Designing a minibinder against a Dabb family protein

The binder covers a surface of a gammaproteobacterial Dabb family protein where a charged helical stretch runs beside a strand, with hydrophobic side chains between them. The binder itself is a helical protein of 94 residues.

Target sequence: MIRHILLIQFIDDATPQQLEMVKAAFLAIPNKIEGVLDVEWGENNSPEGKNENYTHCVMMTFSDESGRQSYLPHPEHDALKKVFKPILKDIIVFDYAV

Starting binder: SEREMLREALEEARAVVRIFFEELRESGILAESEVLEEDFDEILALVEEAEAALRAGDLERSRDLYTAARSEFLIDAASEGQAMLDAYHRHHHQ

The two are predicted to dock like this:
């Protein structure tokens, strides 16, 4: 299994409606893309203030490398990018095998 | 200097994005995906705009455009793209 972790900073002007669209698009992916086992979405709630400017986390789980490779060109990944990229300011991507 | 650091980062981004795209083409993973080619063209356009801003002395705009280009590349390429950026930096830092 491969964990794909996104730490996300959205633009200051992102609306609640835009955020909900991105969240819904991410959470729908396991139902639409074979090889994506699960997606979690969370907002930082750590009281330590060590999150810099990253306010949200997405954790996606791929079944294997083949699942991750099929995700890249998938039409549903393209649909996600159309709602995500307009409100994205910065991102950290961290992947590891489990 | 910040200006010199941005110039090097933009050269790196341009090179890595091109290498990554060519590797996907050769591997057959793209499989004639027009959307991924448009995504890479968009990233290269952002890098070019960042380079133009840098030449004009607008460091803040150049940095923001670089960050946008890098963020979009990482969405399209995930950890493979990050590894390529890291490897390119190590190889050319010498």
């Amino acid at each position: 299994m491969i964990r794909h972790i996104l730490l996300i900073q959205f633009i200051d002007d992102a609306t609640p409606q835009q955020l909900e669209m991105v969240k819904a698009a991410f959470l729908a992916i396991p139902n639409k893309i074979e090889g994506v086992l699960d997606v979690e979405w969370g907002e930082n709630n750590s009281p330590e203030g060590k999150n810099e400017n990253y306010t949200h986390c997405v954790m996606m789980t791929f079944s294997d490398e083949s699942g991750r490779q099929s995700y890249l060109p998938h039409p549903e990944h393209d649909a996600l990018k159309k709602v995500f990229k307009p409100i994205l300011k910065d991102i950290i991507v961290f992947d590891y095998a489990v | 200097s910040e200006r010199e650091m941005l110039r090097e980062a933009l050269e790196e981004a341009r090179a890595v994005v091109r290498i990554f795209f060519e590797e996907l083409r050769e591997s057959g993973i793209l499989a004639e995906s027009e959307v991924l080619e448009e995504d890479f063209d968009e990233i290269l356009a952002l890098v070019e705009e960042a380079e133009a801003a840098l030449r004009a002395g607008d460091l803040e705009r150049s940095r923001d455009l670089y960050t946008a280009a890098r963020s979009e590349f990482l969405i399209d390429a995930a950890s493979e793209g990050q590894a390529m950026l890291d490897a390119y930096h190590r190889h050319h830092h010498q």

At the start, the binder's second helix meets target Pro73, Asp78, Lys81 and Lys85, while its third reaches from those lysines across Phe84 and Leu88 to Asp90 and Ile91. All structures and binding effects here are predictions, with no measurements behind them. Each trial alters the running best, initially the starting binder, and changes carry forward only where stated.

Q: Would Ile75Val leave the binder holding the target any differently from the running best?

A: Yes, it is predicted to bind more weakly. In the third helix, Ile75 rests against target Lys81, Phe84 and Leu88. Valine is a carbon shorter and may fill that space less fully, but the variant cannot be placed reliably on the target.

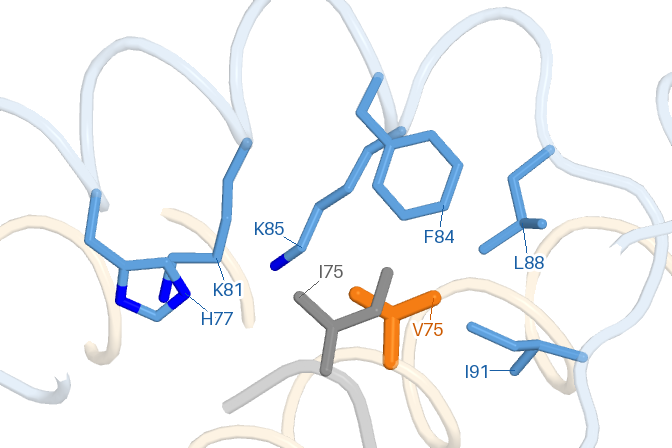
Ile75Val near target Lys81, Phe84 and Leu88, with the old side chain gray, the new one orange and target residues blue. In every panel, a dashed line is a polar contact in that particular model; a bond that most other predictions lack is treated as absent in the text.

Q: If Leu74Trp were the only difference from the running best, would binding remain the same?

A: No, predicted binding decreases. Leu74, also in the third helix, lies against target Ile91. With tryptophan no dependable arrangement emerges, perhaps because its rings are too bulky beside the strand.

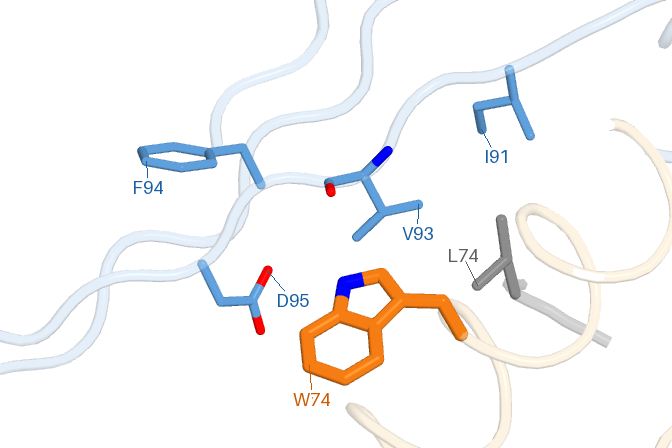
Leu74Trp beside target Ile91 and Val93.

Q: Which better describes the Val35Met variant: a stronger binder than the running best, or a weaker one?

A: A weaker one, as modelled. Val35, in the second helix, touches target Asp78. The variant's placement is uncertain; methionine may be too long for this spot.

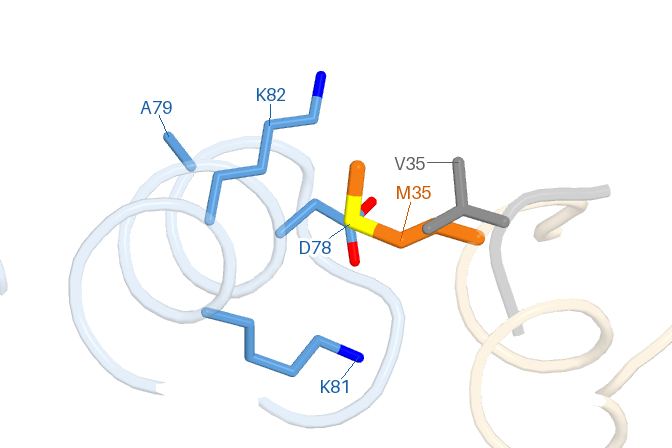
Val35Met laid onto the earlier pose, near target Asp78 and Lys81.

Q: Is Glu72Ile favourable or unfavourable for binding?

A: Strongly favourable in the prediction, and it carries forward. Glu72, in the third helix, lies along target Lys85 and forms a salt bridge with it. Isoleucine gives up the bridge but keeps the packing, plausibly suiting the lysine's hydrocarbon stem. Elsewhere, binder Ile29 and Ser33 now meet target Pro73, Ser33 hydrogen-bonds to target Asp78, and binder Asp39 no longer sits close to that acid's like charge. The benefit may thus extend beyond one side chain.

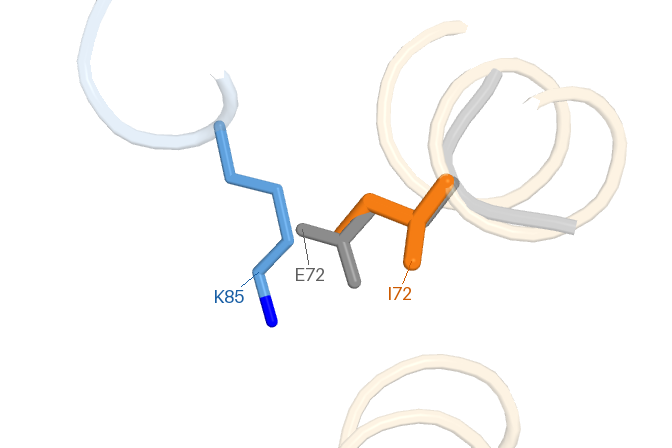
Glu72Ile beside target Lys85.

Q: Which word fits binding with Thr67Gln and Ser79Lys together: stronger or weaker?

A: Weaker, by a large computed margin. Third-helix Thr67 contacts target Asp90, and fourth-helix Ser79 contacts target Asp95. The variant has no trustworthy bound position. Longer side chains may crowd these sites, but neither change can be blamed separately.

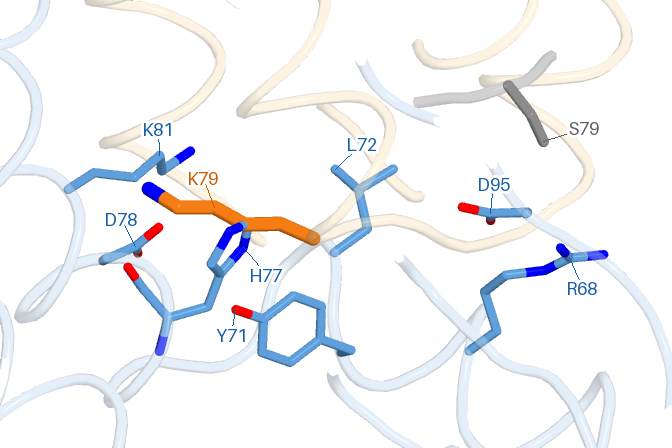
Ser79Lys laid onto the earlier pose, near target Arg68 and Asp95.

Q: Is the Thr67Lys variant worse at binding than the running best?

A: Yes, it is predicted to be far worse. Lysine touches target Asp90 as threonine does, forming no salt bridge despite the opposite charges. The contacts do not explain the drop.

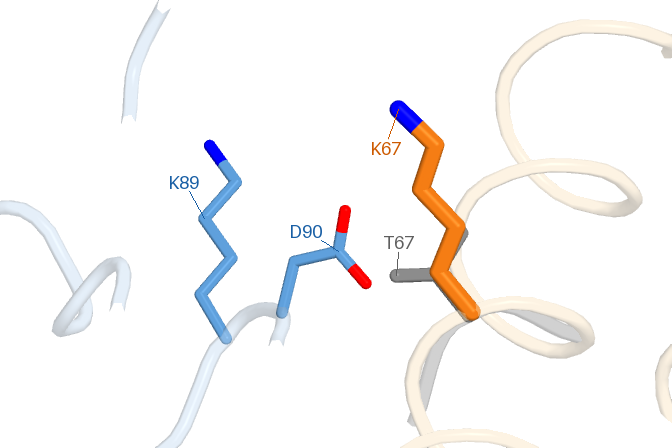
Thr67Lys beside target Lys89 and Asp90.

Q: Would Glu32Ala make the binder hold the target any differently?

A: No, modelled binding is essentially unchanged, and the running best stays. Loop residue Glu32 only grazes target Pro73, and alanine makes no lasting contact, so there is probably little to lose.

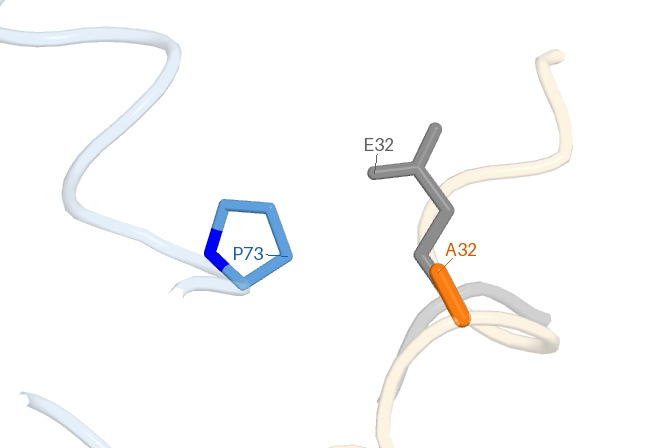
Glu32Ala near target Pro73.

Q: If Ile75Thr were the only difference, would binding remain the same?

A: No, it is expected to fall sharply. Isoleucine sits against target Lys81, Phe84 and Leu88, whereas the threonine variant finds no clear placement. A hydroxyl likely suits this largely hydrophobic patch poorly.

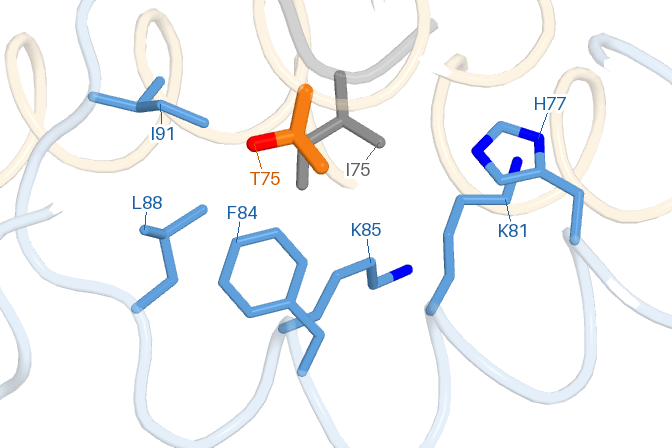
Ile75Thr laid onto the earlier pose, near target Lys81, Phe84 and Leu88.

Q: With Phe20Arg and Ile72Lys, do we have a stronger binder or a weaker one?

A: A much weaker one, by prediction. First-helix Phe20 brushes target Leu72, and binder Ile72 rests on target Lys85; the new contacts cannot be read with confidence. The added lysine may repel Lys85, and losing phenylalanine may disturb the binder's fold, but the effects are not separated.

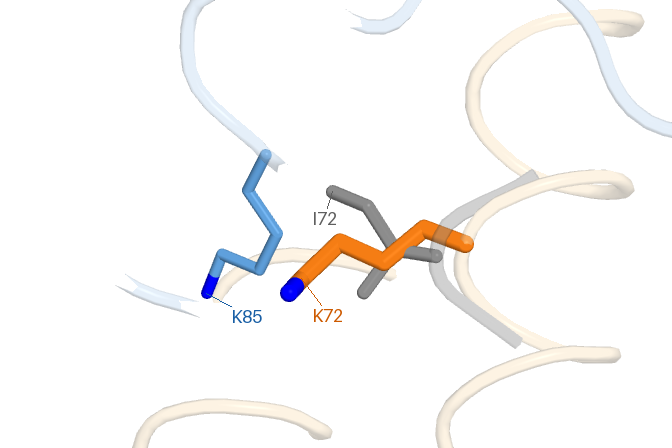
Ile72Lys laid onto the earlier pose, beside target Lys85.

Q: Is Glu26Arg combined with Ile75Val favourable or unfavourable?

A: Favourable, as computed, and both changes carry forward. Position 26, in the first helix, has no persistent target contact before or after. Binder Val75 keeps target Lys81 and Phe84 but loses Leu88, so the contacts leave the gain unexplained. Ile75Val alone fares worse in the starting binder, but that design lacks Ile72, so we cannot simply credit the arginine.

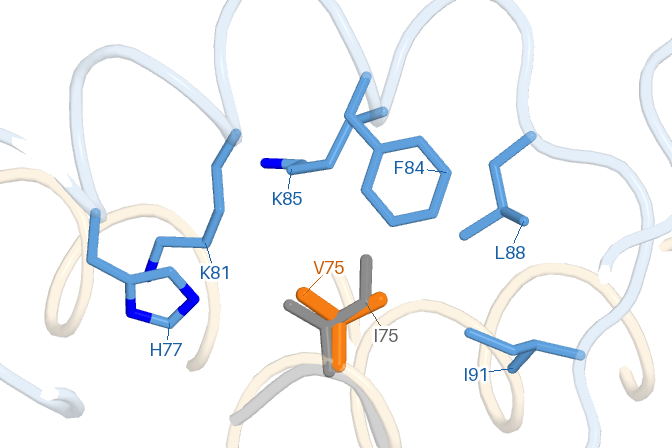
Ile75Val near target Lys81, Phe84 and Leu88.

Q: Which word suits the Ser33Lys variant's binding: stronger or weaker?

A: Far weaker, in the prediction. Loop residue Ser33 nestles against target Pro73 and hydrogen-bonds to Asp78. Lysine leaves the binder's position unresolved, suggesting that a long, positive side chain cannot stand in for a short hydroxyl here.

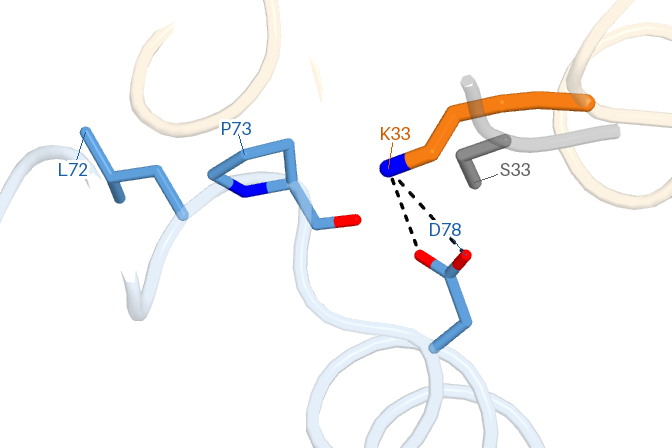
Ser33Lys near target Pro73 and Asp78.

Q: Is the variant with Val35Glu and Glu51Arg worse at binding than the running best?

A: Yes, its computed binding is much worse. Binder Glu35 retains valine's contact with target Asp78, reaches Lys81 and forms a salt bridge with Lys85. Placing two acids together may outweigh those additions. Position 51, further along the second helix, stays off the target either way, yet could share the blame.

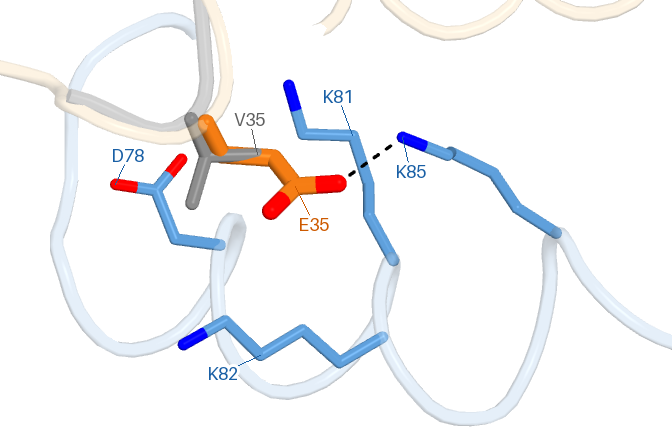
Val35Glu among target Asp78, Lys81 and Lys85.

Q: Would Ala78Gly leave the design binding any differently?

A: Yes, it is predicted to bind more strongly, and becomes the running best. Binder Ala78, in a loop, lightly touches target His4, Val93 and Asp95; glycine skims only His4 and Val93. It may let the backbone turn more comfortably, though the contacts themselves offer no explanation.

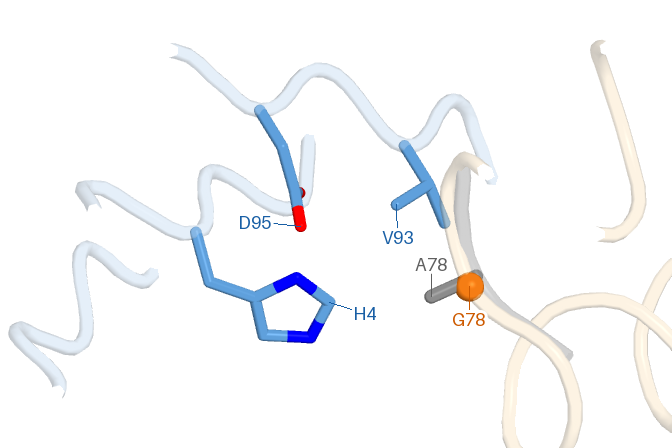
Ala78Gly near target His4, Val93 and Asp95.

Q: If Leu36Ile and Leu74Val were the only differences, would binding remain the same?

A: No, modelled binding drops steeply. In the second helix, position 36 keeps target Pro73 but loses Leu72, which binder Leu24 also releases. Position 74 still meets target Ile91 and Val93. Binder Arg70 and Gln82 gain hydrogen bonds to that strand's backbone, and binder Asp39 gains packing against target Lys85, without rescuing the variant. Uncovering Leu72 may be costly, although neither change is tested alone.

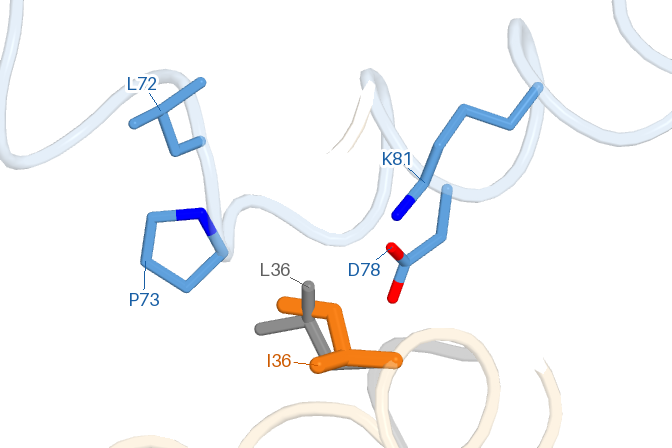
Leu36Ile near target Leu72 and Pro73.

Q: Do Glu51Leu and Asp76Ser together make a stronger binder or a weaker one?

A: A far weaker one, as predicted. Third-helix Asp76 forms a salt bridge with target Lys81, whereas serine merely brushes that lysine and target Leu72. Binder Ser79 gains a hydrogen bond to target Arg68, and position 51 remains out of contact. The lost bridge is a plausible cause, though not an isolated one.

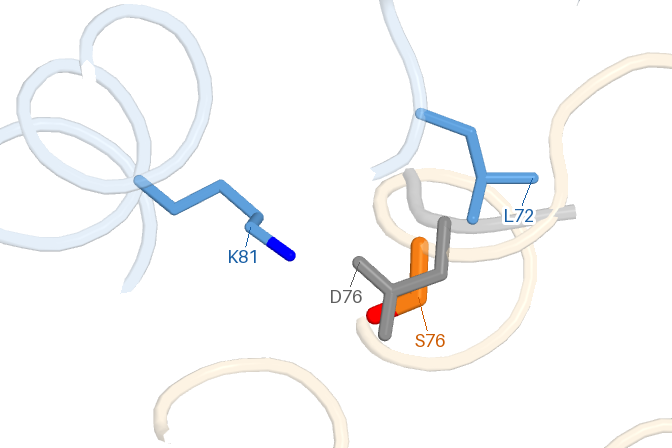
Asp76Ser near target Leu72 and Lys81.

Q: Is Val35Ala favourable or unfavourable for binding?

A: Neither; the prediction looks neutral, and valine stays. Alanine still touches target Asp78, so valine's extra methyl groups seem dispensable.

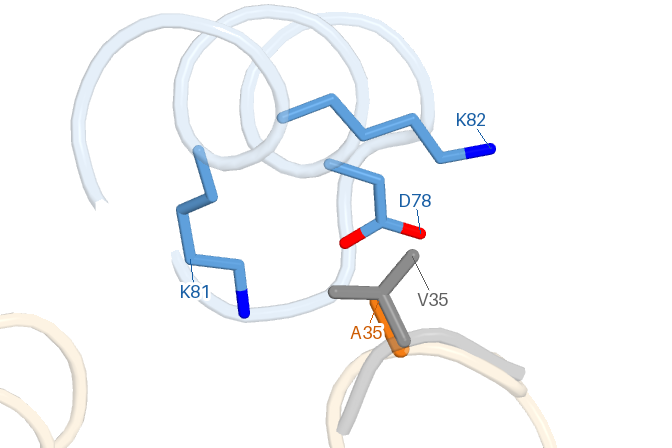
Val35Ala near target Asp78, Lys81 and Lys82.

Q: Which word describes the Val35Thr variant's binding: stronger or weaker?

A: Neither; it is computed to be about equal, and is not kept. Where valine only rests on target Asp78, threonine touches and hydrogen-bonds to both Asp78 and Lys81. Those bonds may just repay the cost of taking polar groups out of water.

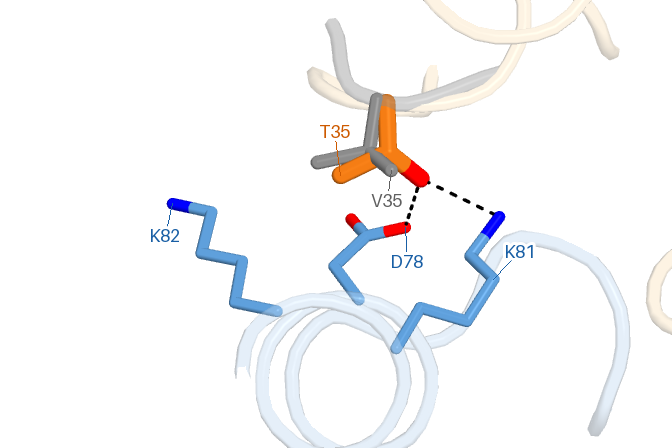
Val35Thr near target Asp78, Lys81 and Lys82.

The best design overall carries Glu26Arg, Glu72Ile, Ile75Val and Ala78Gly. It is predicted to bind far better than the start, with a confidently modelled interface.

Final binder: SEREMLREALEEARAVVRIFFEELRRSGILAESEVLEEDFDEILALVEEAEAALRAGDLERSRDLYTAARSIFLVDAGSEGQAMLDAYHRHHHQ

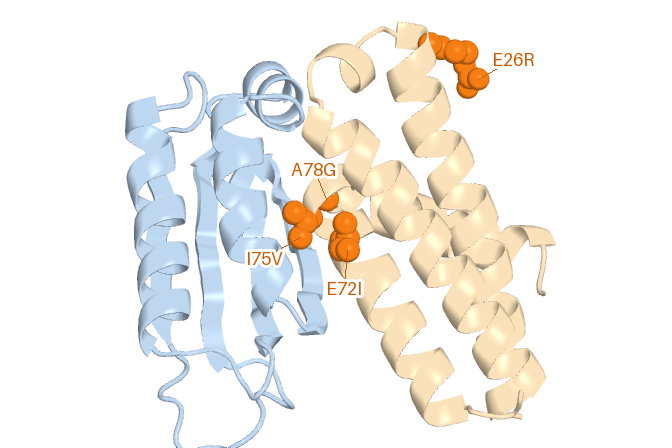
The final complex, with the target pale blue, the binder pale orange and side chains that differ from the start as orange spheres.

So what does this target want? The predictions favour hydrophobic packing at binder positions 72, 74 and 75: isoleucine along target Lys85, leucine on target Ile91 and Val93, and isoleucine or, in the final setting, valine against target Lys81 and Phe84. They also favour serine at binder position 33, bonded to target Asp78, threonine at 67 beside target Asp90, and glycine at binder position 78. Paired changes suggest, less firmly, keeping binder Leu36 over target Leu72 and Pro73, binder Asp76 opposite target Lys81, and binder Ser79 by target Asp95. Binder position 35 accepts small side chains, whether valine, alanine or threonine.

On the binder, the predictions discourage tryptophan at 74, threonine at 75, long side chains at 35, and lysine at 33 or 67, even with a target acid close by.